Scientist: The target is the phosphate regulon transcriptional regulatory protein PhoB.

Target sequence: MGADDYITKPFSPRELVARLKAVLRRAGPTDGEAPIEVGGLLLDPISHRVTIDGKPAEMGPTEYRLLQFFMTHQERAYTRGQLLDQVWGGNVYVEERTVDVHIRRLRKALGDAYENLVQTVRGTGYRFSTKS

Starting minibinder sequence: SNLSPAQRAFLRRTLRMLRAMHRRMNDVMDRKLDAEAAAGGKGPENGSDNENEPDPEKLSIKAAGRRLDAIEEAIAMVSRALQ

Folding the sequences together gives this model.
Amino acid sequence: MGADDYITKPFSPRELVARLKAVLRRAGPTDGEAPIEVGGLLLDPISHRVTIDGKPAEMGPTEYRLLQFFMTHQERAYTRGQLLDQVWGGNVYVEERTVDVHIRRLRKALGDAYENLVQTVRGTGYRFSTKS
Amino acid sequence: SNLSPAQRAFLRRTLRMLRAMHRRMNDVMDRKLDAEAAAGGKGPENGSDNENEPDPEKLSIKAAGRRLDAIEEAIAMVSRALQ
């Protein structure tokens, strides 16, 4: 049987990521910014950790990058397209509704105390703000 | 980039597959988040934590999130390689 004509499933996203890393030989991430804090919400770029009032806040890697982007660009509304470009990258072709899914996950991770910092701007997109 | 034509073809096919999976996972994730919200945020943690579960509707909300994250990481890696 010709092995290169028949590739079998099942698929594992973790295995695919490992295969891609082996093929692509990636460099590590680039960080080095000072910690960012809004009230009791703290984001540490060195450790890639987020705490709320001193307690760890669990979130996915995209939620972390969204939060970091928002905390460094406060008080400005961004369209979903702008967030895709800034957080996912300009050559990553995913649907704009992907932003909405990750905003929902981010708000959940921030919890009742801080979810209101991530605001929907009707007709535009999203904003990180300590104002209403 | 320094990719061979065969490597480029493989990565393009992989990207198409990943985008289809990503669209499905966005739908799954929206439904799980809706169900959690309807239960007041305290619904039982139901579903499989098996990362190899072929039906994403059967995944727990945490496992679905991890799969979505892994797919997006893979898309980003492939997209950068194809630049």
């Amino acid at each position: 049987m010709g092995a290169d004509d028949y590739i079998t499933k099942p698929f594992s996203p973790r295995e695919l990521v490992a295969r891609l890393k082996a093929v692509l030989r990636r460099a590590g991430p680039t960080d080095g910014e000072a910690p960012i804090e809004v009230g009791g919400l703290l984001l540490d770029p060195i450790s890639h950790r987020v705490t709320i009032d001193g307690k760890p806040a669990e979130m996915g890697p995209t939620e972390y990058r969204l939060l970091q982007f928002f905390m460094t660009h406060q008080e400005r509304a961004y369209t979903r397209g702008q967030l895709l470009d800034q957080v996912w990258g300009g050559n990553v072709y995913v649907e704009e509704r992907t932003v909405d899914v990750h905003i929902r996950r981010l708000r959940k991770a921030l919890g009742d105390a801080y979810e209101n910092l991530v605001q929907t701007v009707r007709g535009t997109g999203y904003r990180f703000s300590t104002k209403s | 980039s320094n990719l061979s034509p065969a490597q480029r073809a493989f990565l393009r096919r992989t990207l198409r597959m990943l985008r289809a999976m990503h669209r499905r996972m966005n739908d799954v994730m929206d439904r799980k988040l809706d169900a959690e919200a309807a239960a007041g945020g305290k619904g039982p943690e139901n579903g499989s934590d098996n990362e190899n579960e072929p039906d994403p509707e059967k995944l727990s909300i945490k496992a679905a999130g991890r799969r979505l994250d892994a797919i997006e990481e893979a898309i980003a890696m492939v997209s950068r390689a194809l630049q």

Colleague: All the complexes we discuss are computed models, so the binding outcomes are predictions rather than measurements.

Scientist: Would the binder's M77A variant be preferred over the starting sequence for engaging PhoB?

Colleague: Yes, it is predicted to bind far better. In the binder's second helix, M77 lies against the target's L20, K21 and L24, whereas alanine makes no lasting contact. Since losing contacts helps, I infer that methionine crowds this spot and a small side chain lets the helix sit more comfortably. The M77A variant becomes the parent sequence.

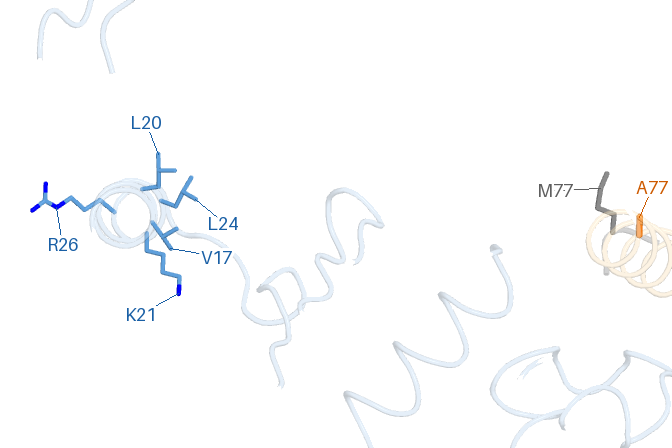
M77A, with the old side chain in gray, the new one in orange, and target residues including L20, K21 and L24 in blue. In every panel, a dashed line is a polar contact in that particular model; the text goes by what most predictions agree on, which may be fewer bonds.

Scientist: Does H22N strengthen or weaken the complex?

Colleague: It weakens the modeled complex. H22, in the binder's first helix, rests on the target's V94 and T98, and asparagine only grazes them. The smaller amide probably cannot cover the surface that the ring does.

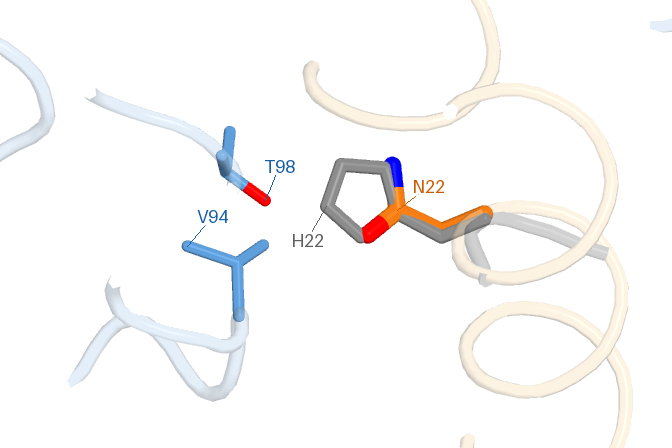
H22N beside target V94 and T98, with the old binder laid onto the new pose.

Scientist: I only have budget for variants that improve binding. Does D69E qualify?

Colleague: It doesn't; predicted binding drops sharply. D69, in the binder's second helix, forms a salt bridge with target R105 and sits against target P61, despite the like charge of target E63 nearby. With glutamate, the binder cannot be placed reliably. The charge is unchanged, so the extra length may be the difficulty.

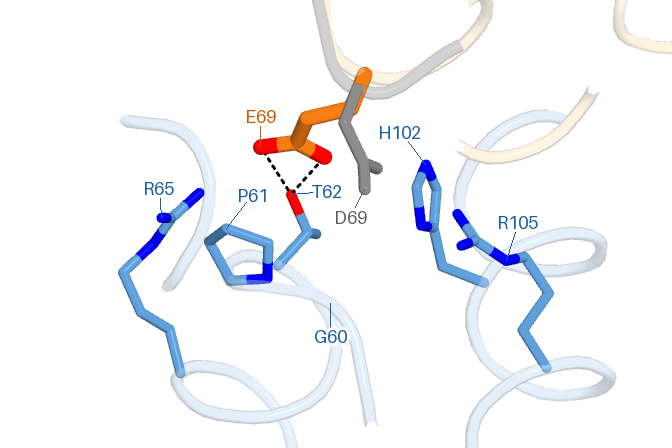
D69E among target residues including P61, H102 and R105.

Scientist: Is M29Y a gain or a loss for binding, in your view?

Colleague: A large predicted loss. M29, in the binder's first helix, lies across the target's V101 and R105. The tyrosine variant has no dependable pose, so I can only suggest that a broad, rigid ring fits poorly where a flexible chain sits.

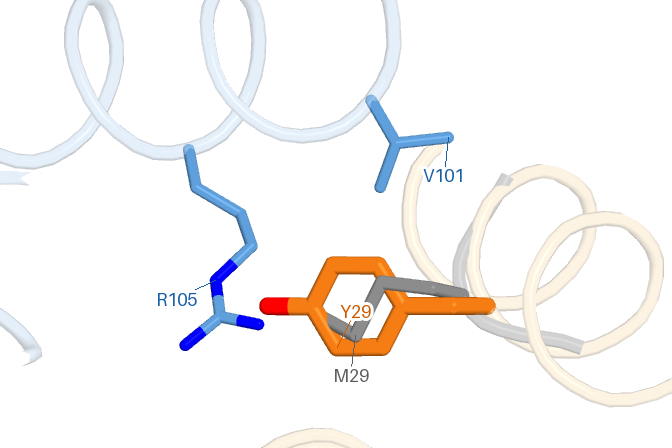
M29Y beside target V101 and R105.

Scientist: Would D69L be a stronger or a weaker candidate?

Colleague: Much weaker, the prediction says. Leucine resembles aspartate in its branching but has no charge to pair with target R105, and the binder's placement becomes uncertain. That suggests shape alone is not enough here.

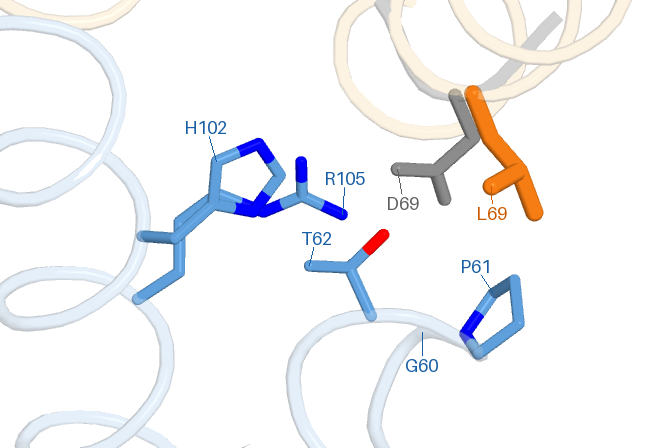
D69L laid onto the earlier design's pose, near target P61, H102 and R105.

Scientist: Would S79Q be preferred over the parent sequence?

Colleague: No, the parent is expected to bind better. S79, near the end of the binder's second helix, just brushes the target's N91 and Y93. Glutamine hydrogen-bonds to the backbone of both and leans on target V92 and Y93. These added contacts don't explain the loss.

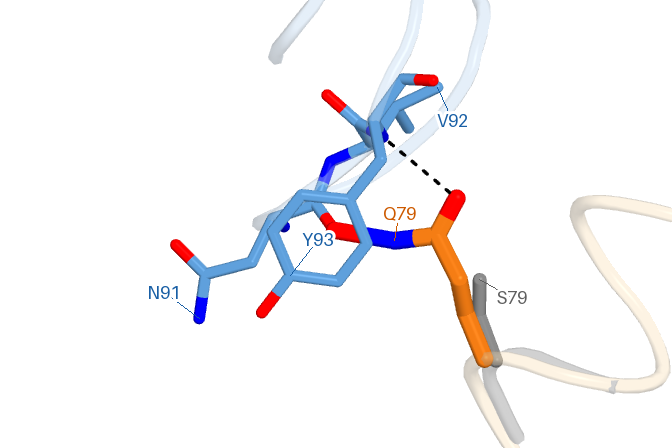
S79Q beside target N91, V92 and Y93, with the old binder laid onto the new pose.

Scientist: Does L33K make the complex stronger or weaker?

Colleague: Far weaker, as computed. L33, in the binder's first helix, rests against target R104, and with lysine no clear pose emerges. Leucine can lie along arginine's hydrocarbon stem, while lysine presumably brings a repelling positive charge.

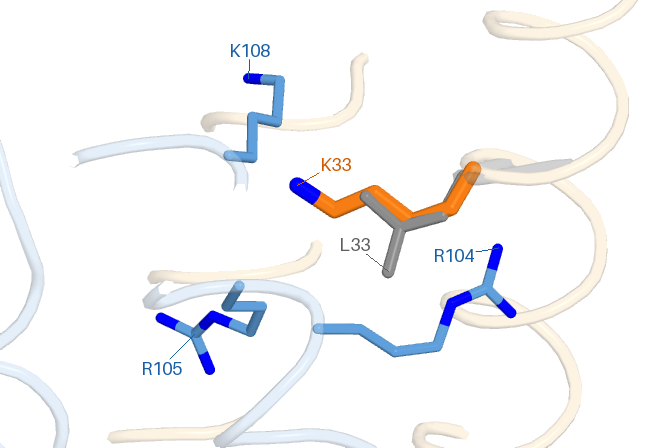
L33K laid onto the earlier design's pose, near target R104, R105 and K108.

Scientist: Does D69G earn a place in my budget?

Colleague: No, modeled binding falls steeply. Glycine removes the side chain that meets the target's P61 and R105, leaving no trustworthy pose. The missing salt bridge is a plausible cause, and glycine may also loosen the helix.

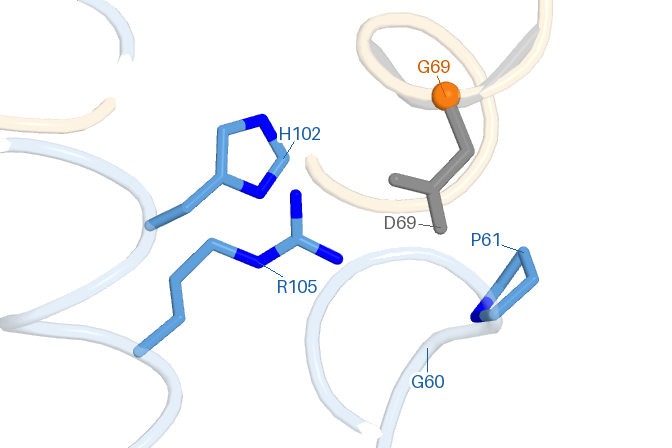
D69G laid onto the earlier design's pose, near target P61, H102 and R105.

Scientist: Would you call M29I a gain or a loss?

Colleague: Seemingly neither; the prediction is a wash. Isoleucine keeps methionine's contacts with the target's V101 and R105, although the pose shifts. Binder H22 and E72 gain hydrogen bonds to target T98 as binder N26 loses its own. Binder L68 reaches target H102, while binder Q83 leaves target N91. These exchanges appear to balance, and the parent sequence keeps methionine.

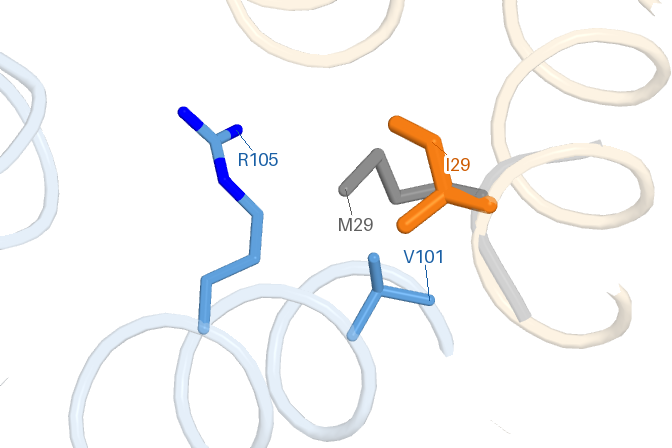
M29I beside target V101 and R105.

Scientist: Is D69A a stronger or a weaker candidate?

Colleague: Far weaker in the prediction. Alanine cannot form aspartate's salt bridge with target R105, and the pose is unresolved. Because alanine favors helices, flexibility alone is unlikely to explain the losses at this position. Together, the substitutions suggest a need for both negative charge and short reach.

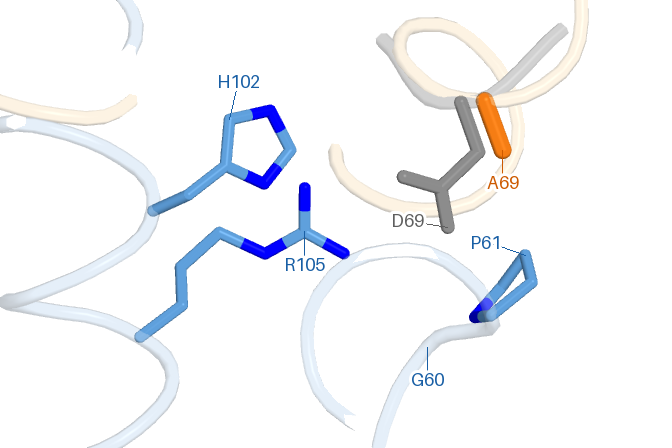
D69A laid onto the earlier design's pose, near target P61, H102 and R105.

Scientist: Would I61Y be preferred over the parent sequence for engaging the target?

Colleague: Yes, it is predicted to bind better. I61, in the binder's second helix, hardly reaches target K108, while tyrosine settles against it, probably offering the lysine's long chain a broader surface. Elsewhere, binder L15 gains contact with target Y93, and binder R23 forms a salt bridge with target E95. The parent sequence is now M77A/I61Y.

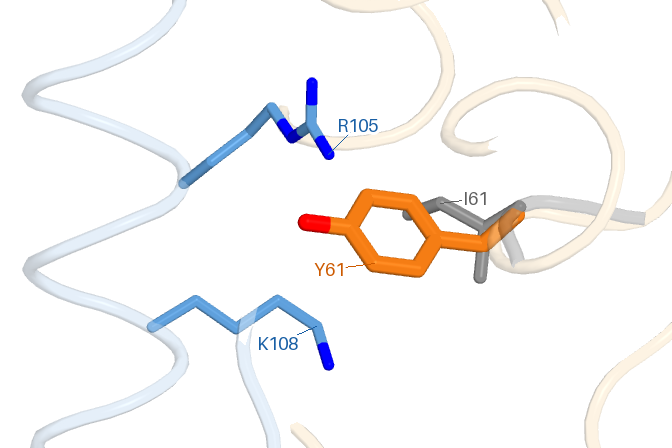
I61Y beside target R105 and K108.

Scientist: Does I75K strengthen or weaken the complex?

Colleague: It weakens it in the model. I75, in the binder's second helix, makes a nonpolar contact with target V94. Lysine instead hydrogen-bonds to the backbone of target Y93, and the pose moves. That bond apparently does not repay the lost hydrophobic packing.

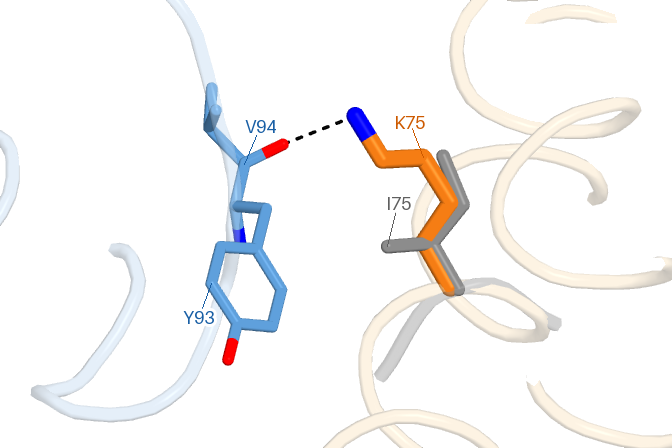
I75K beside target Y93 and V94, with the old binder laid onto the new pose.

Scientist: If I pay only for improved binding, does M29E qualify?

Colleague: It doesn't; expected binding goes down a long way. In the current parent, M29 lies against target R105, while glutamate touches target V101 instead and gains no salt bridge. Binder L15 and S79 also lose their packing against target Y93. Taken with tyrosine and isoleucine, this suggests the site suits a medium-sized aliphatic side chain, even with an arginine nearby.

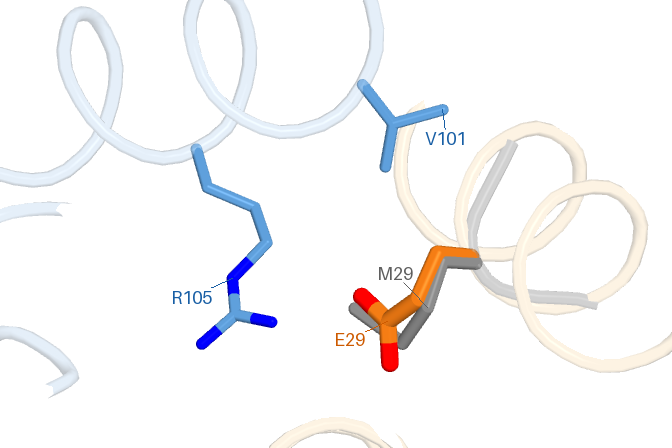
M29E beside target V101 and R105, with the old binder laid onto the new pose.

Scientist: Do you see E72Q as a gain or a loss?

Colleague: A predicted loss. E72, in the binder's second helix, hydrogen-bonds to the target's W88 and H102 and also presses against that histidine. Glutamine retains only the bond to H102, the pose shifts, and binder L15 leaves target Y93. A carboxylate accepts hydrogen bonds through both oxygens, which may serve these partners better than an amide can.

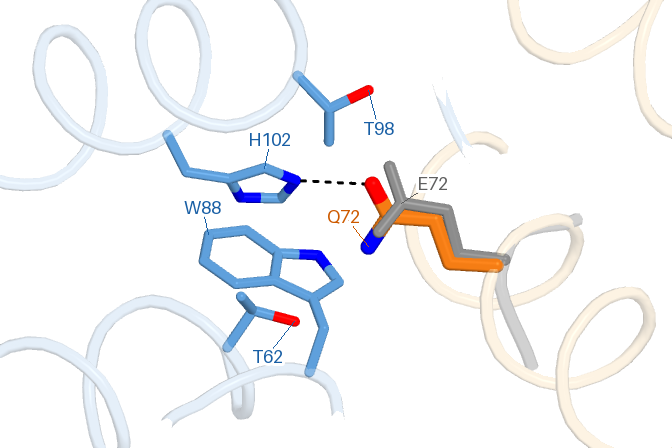
E72Q near target residues including W88 and H102, with the old binder laid onto the new pose.

Scientist: Would H22I make a stronger or a weaker candidate?

Colleague: Weaker, it seems from the model. Histidine covers the target's V94 and T98, but isoleucine only skims T98, and the salt bridge from binder R23 to target E95 disappears. With both a polar and a nonpolar replacement falling short, the flat ring may be what matters.

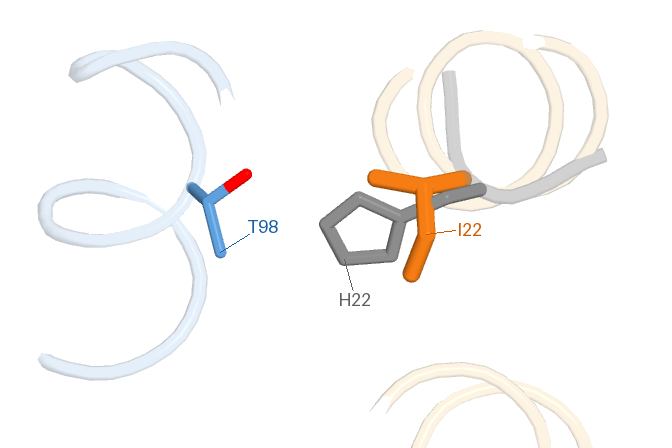
H22I beside target T98, with the old binder laid onto the new pose.

Scientist: Would E72S be favored over the parent sequence?

Colleague: No, the parent is predicted to bind far better. Serine gives up glutamate's bonds to the target's W88 and H102 and holds no consistent contact. The binder shifts, and its L15 and S79 stop packing against target Y93. Serine is probably too short, which fits the milder loss with glutamine, where one bond survives.

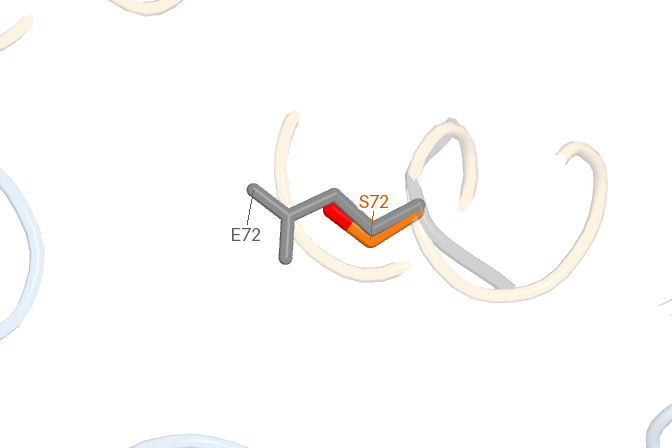
E72S, with the old binder laid onto the new pose and no target residue close enough to be drawn.

Scientist: Does N26L strengthen or weaken the complex?

Colleague: It strengthens the predicted complex. In the current parent, N26 of the first helix contacts only target V101. Leucine spreads across the target's R97, T98 and V101. It likely suits their nonpolar portions better than an amide that is making no hydrogen bond to the target. The mutation joins the parent sequence.

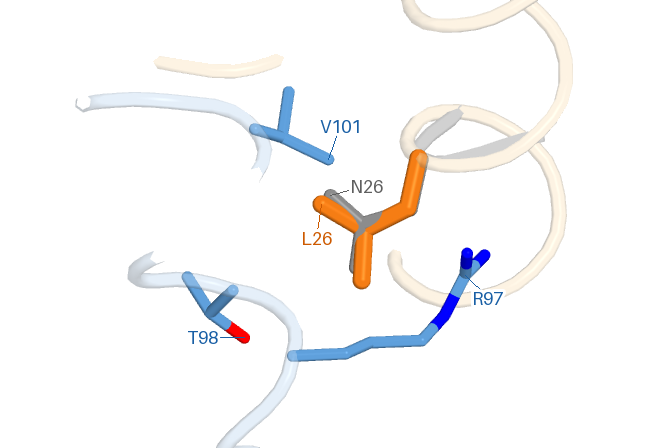
N26L beside target R97, T98 and V101, with the old binder laid onto the new pose.

Scientist: Which variant is best overall?

Colleague: N26L/I61Y/M77A, which is predicted to bind far better than the start and has a confidently modeled interface.

Its sequence: SNLSPAQRAFLRRTLRMLRAMHRRMLDVMDRKLDAEAAAGGKGPENGSDNENEPDPEKLSYKAAGRRLDAIEEAIAAVSRALQ

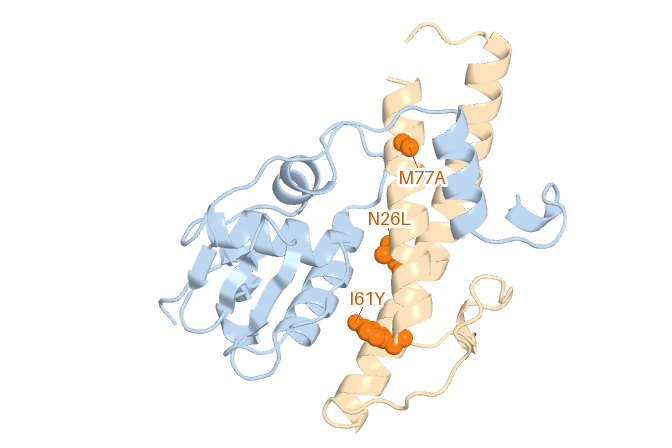
The whole final complex, with the target in pale blue, the binder in pale orange and the N26L/I61Y/M77A side chains as orange spheres.

Scientist: What does PhoB want from a binder?

Colleague: The predictions favor precisely sized acids on the binder's second helix: aspartate at 69 for target R105, and glutamate at 72 for target W88 and H102. Binder D27, D30, D34 and E36 also form salt bridges along the target's R97, R104 and K108, though no variant tests them.

For packing, the models favor histidine at binder position 22 and leucine at 26, over the target patch around V94, T98 and V101. They also favor methionine or isoleucine at 29, leucine at 33 against target R104, tyrosine at 61 against target K108, and isoleucine at 75 against target V94. Small side chains fare better at binder positions 77 and 79, where larger ones add contacts yet lower predicted binding.

The predictions argue against replacing the binder's H22, D69 or E72, putting tyrosine or glutamate at 29, or trading the nonpolar side chains at 33 and 75 for lysine.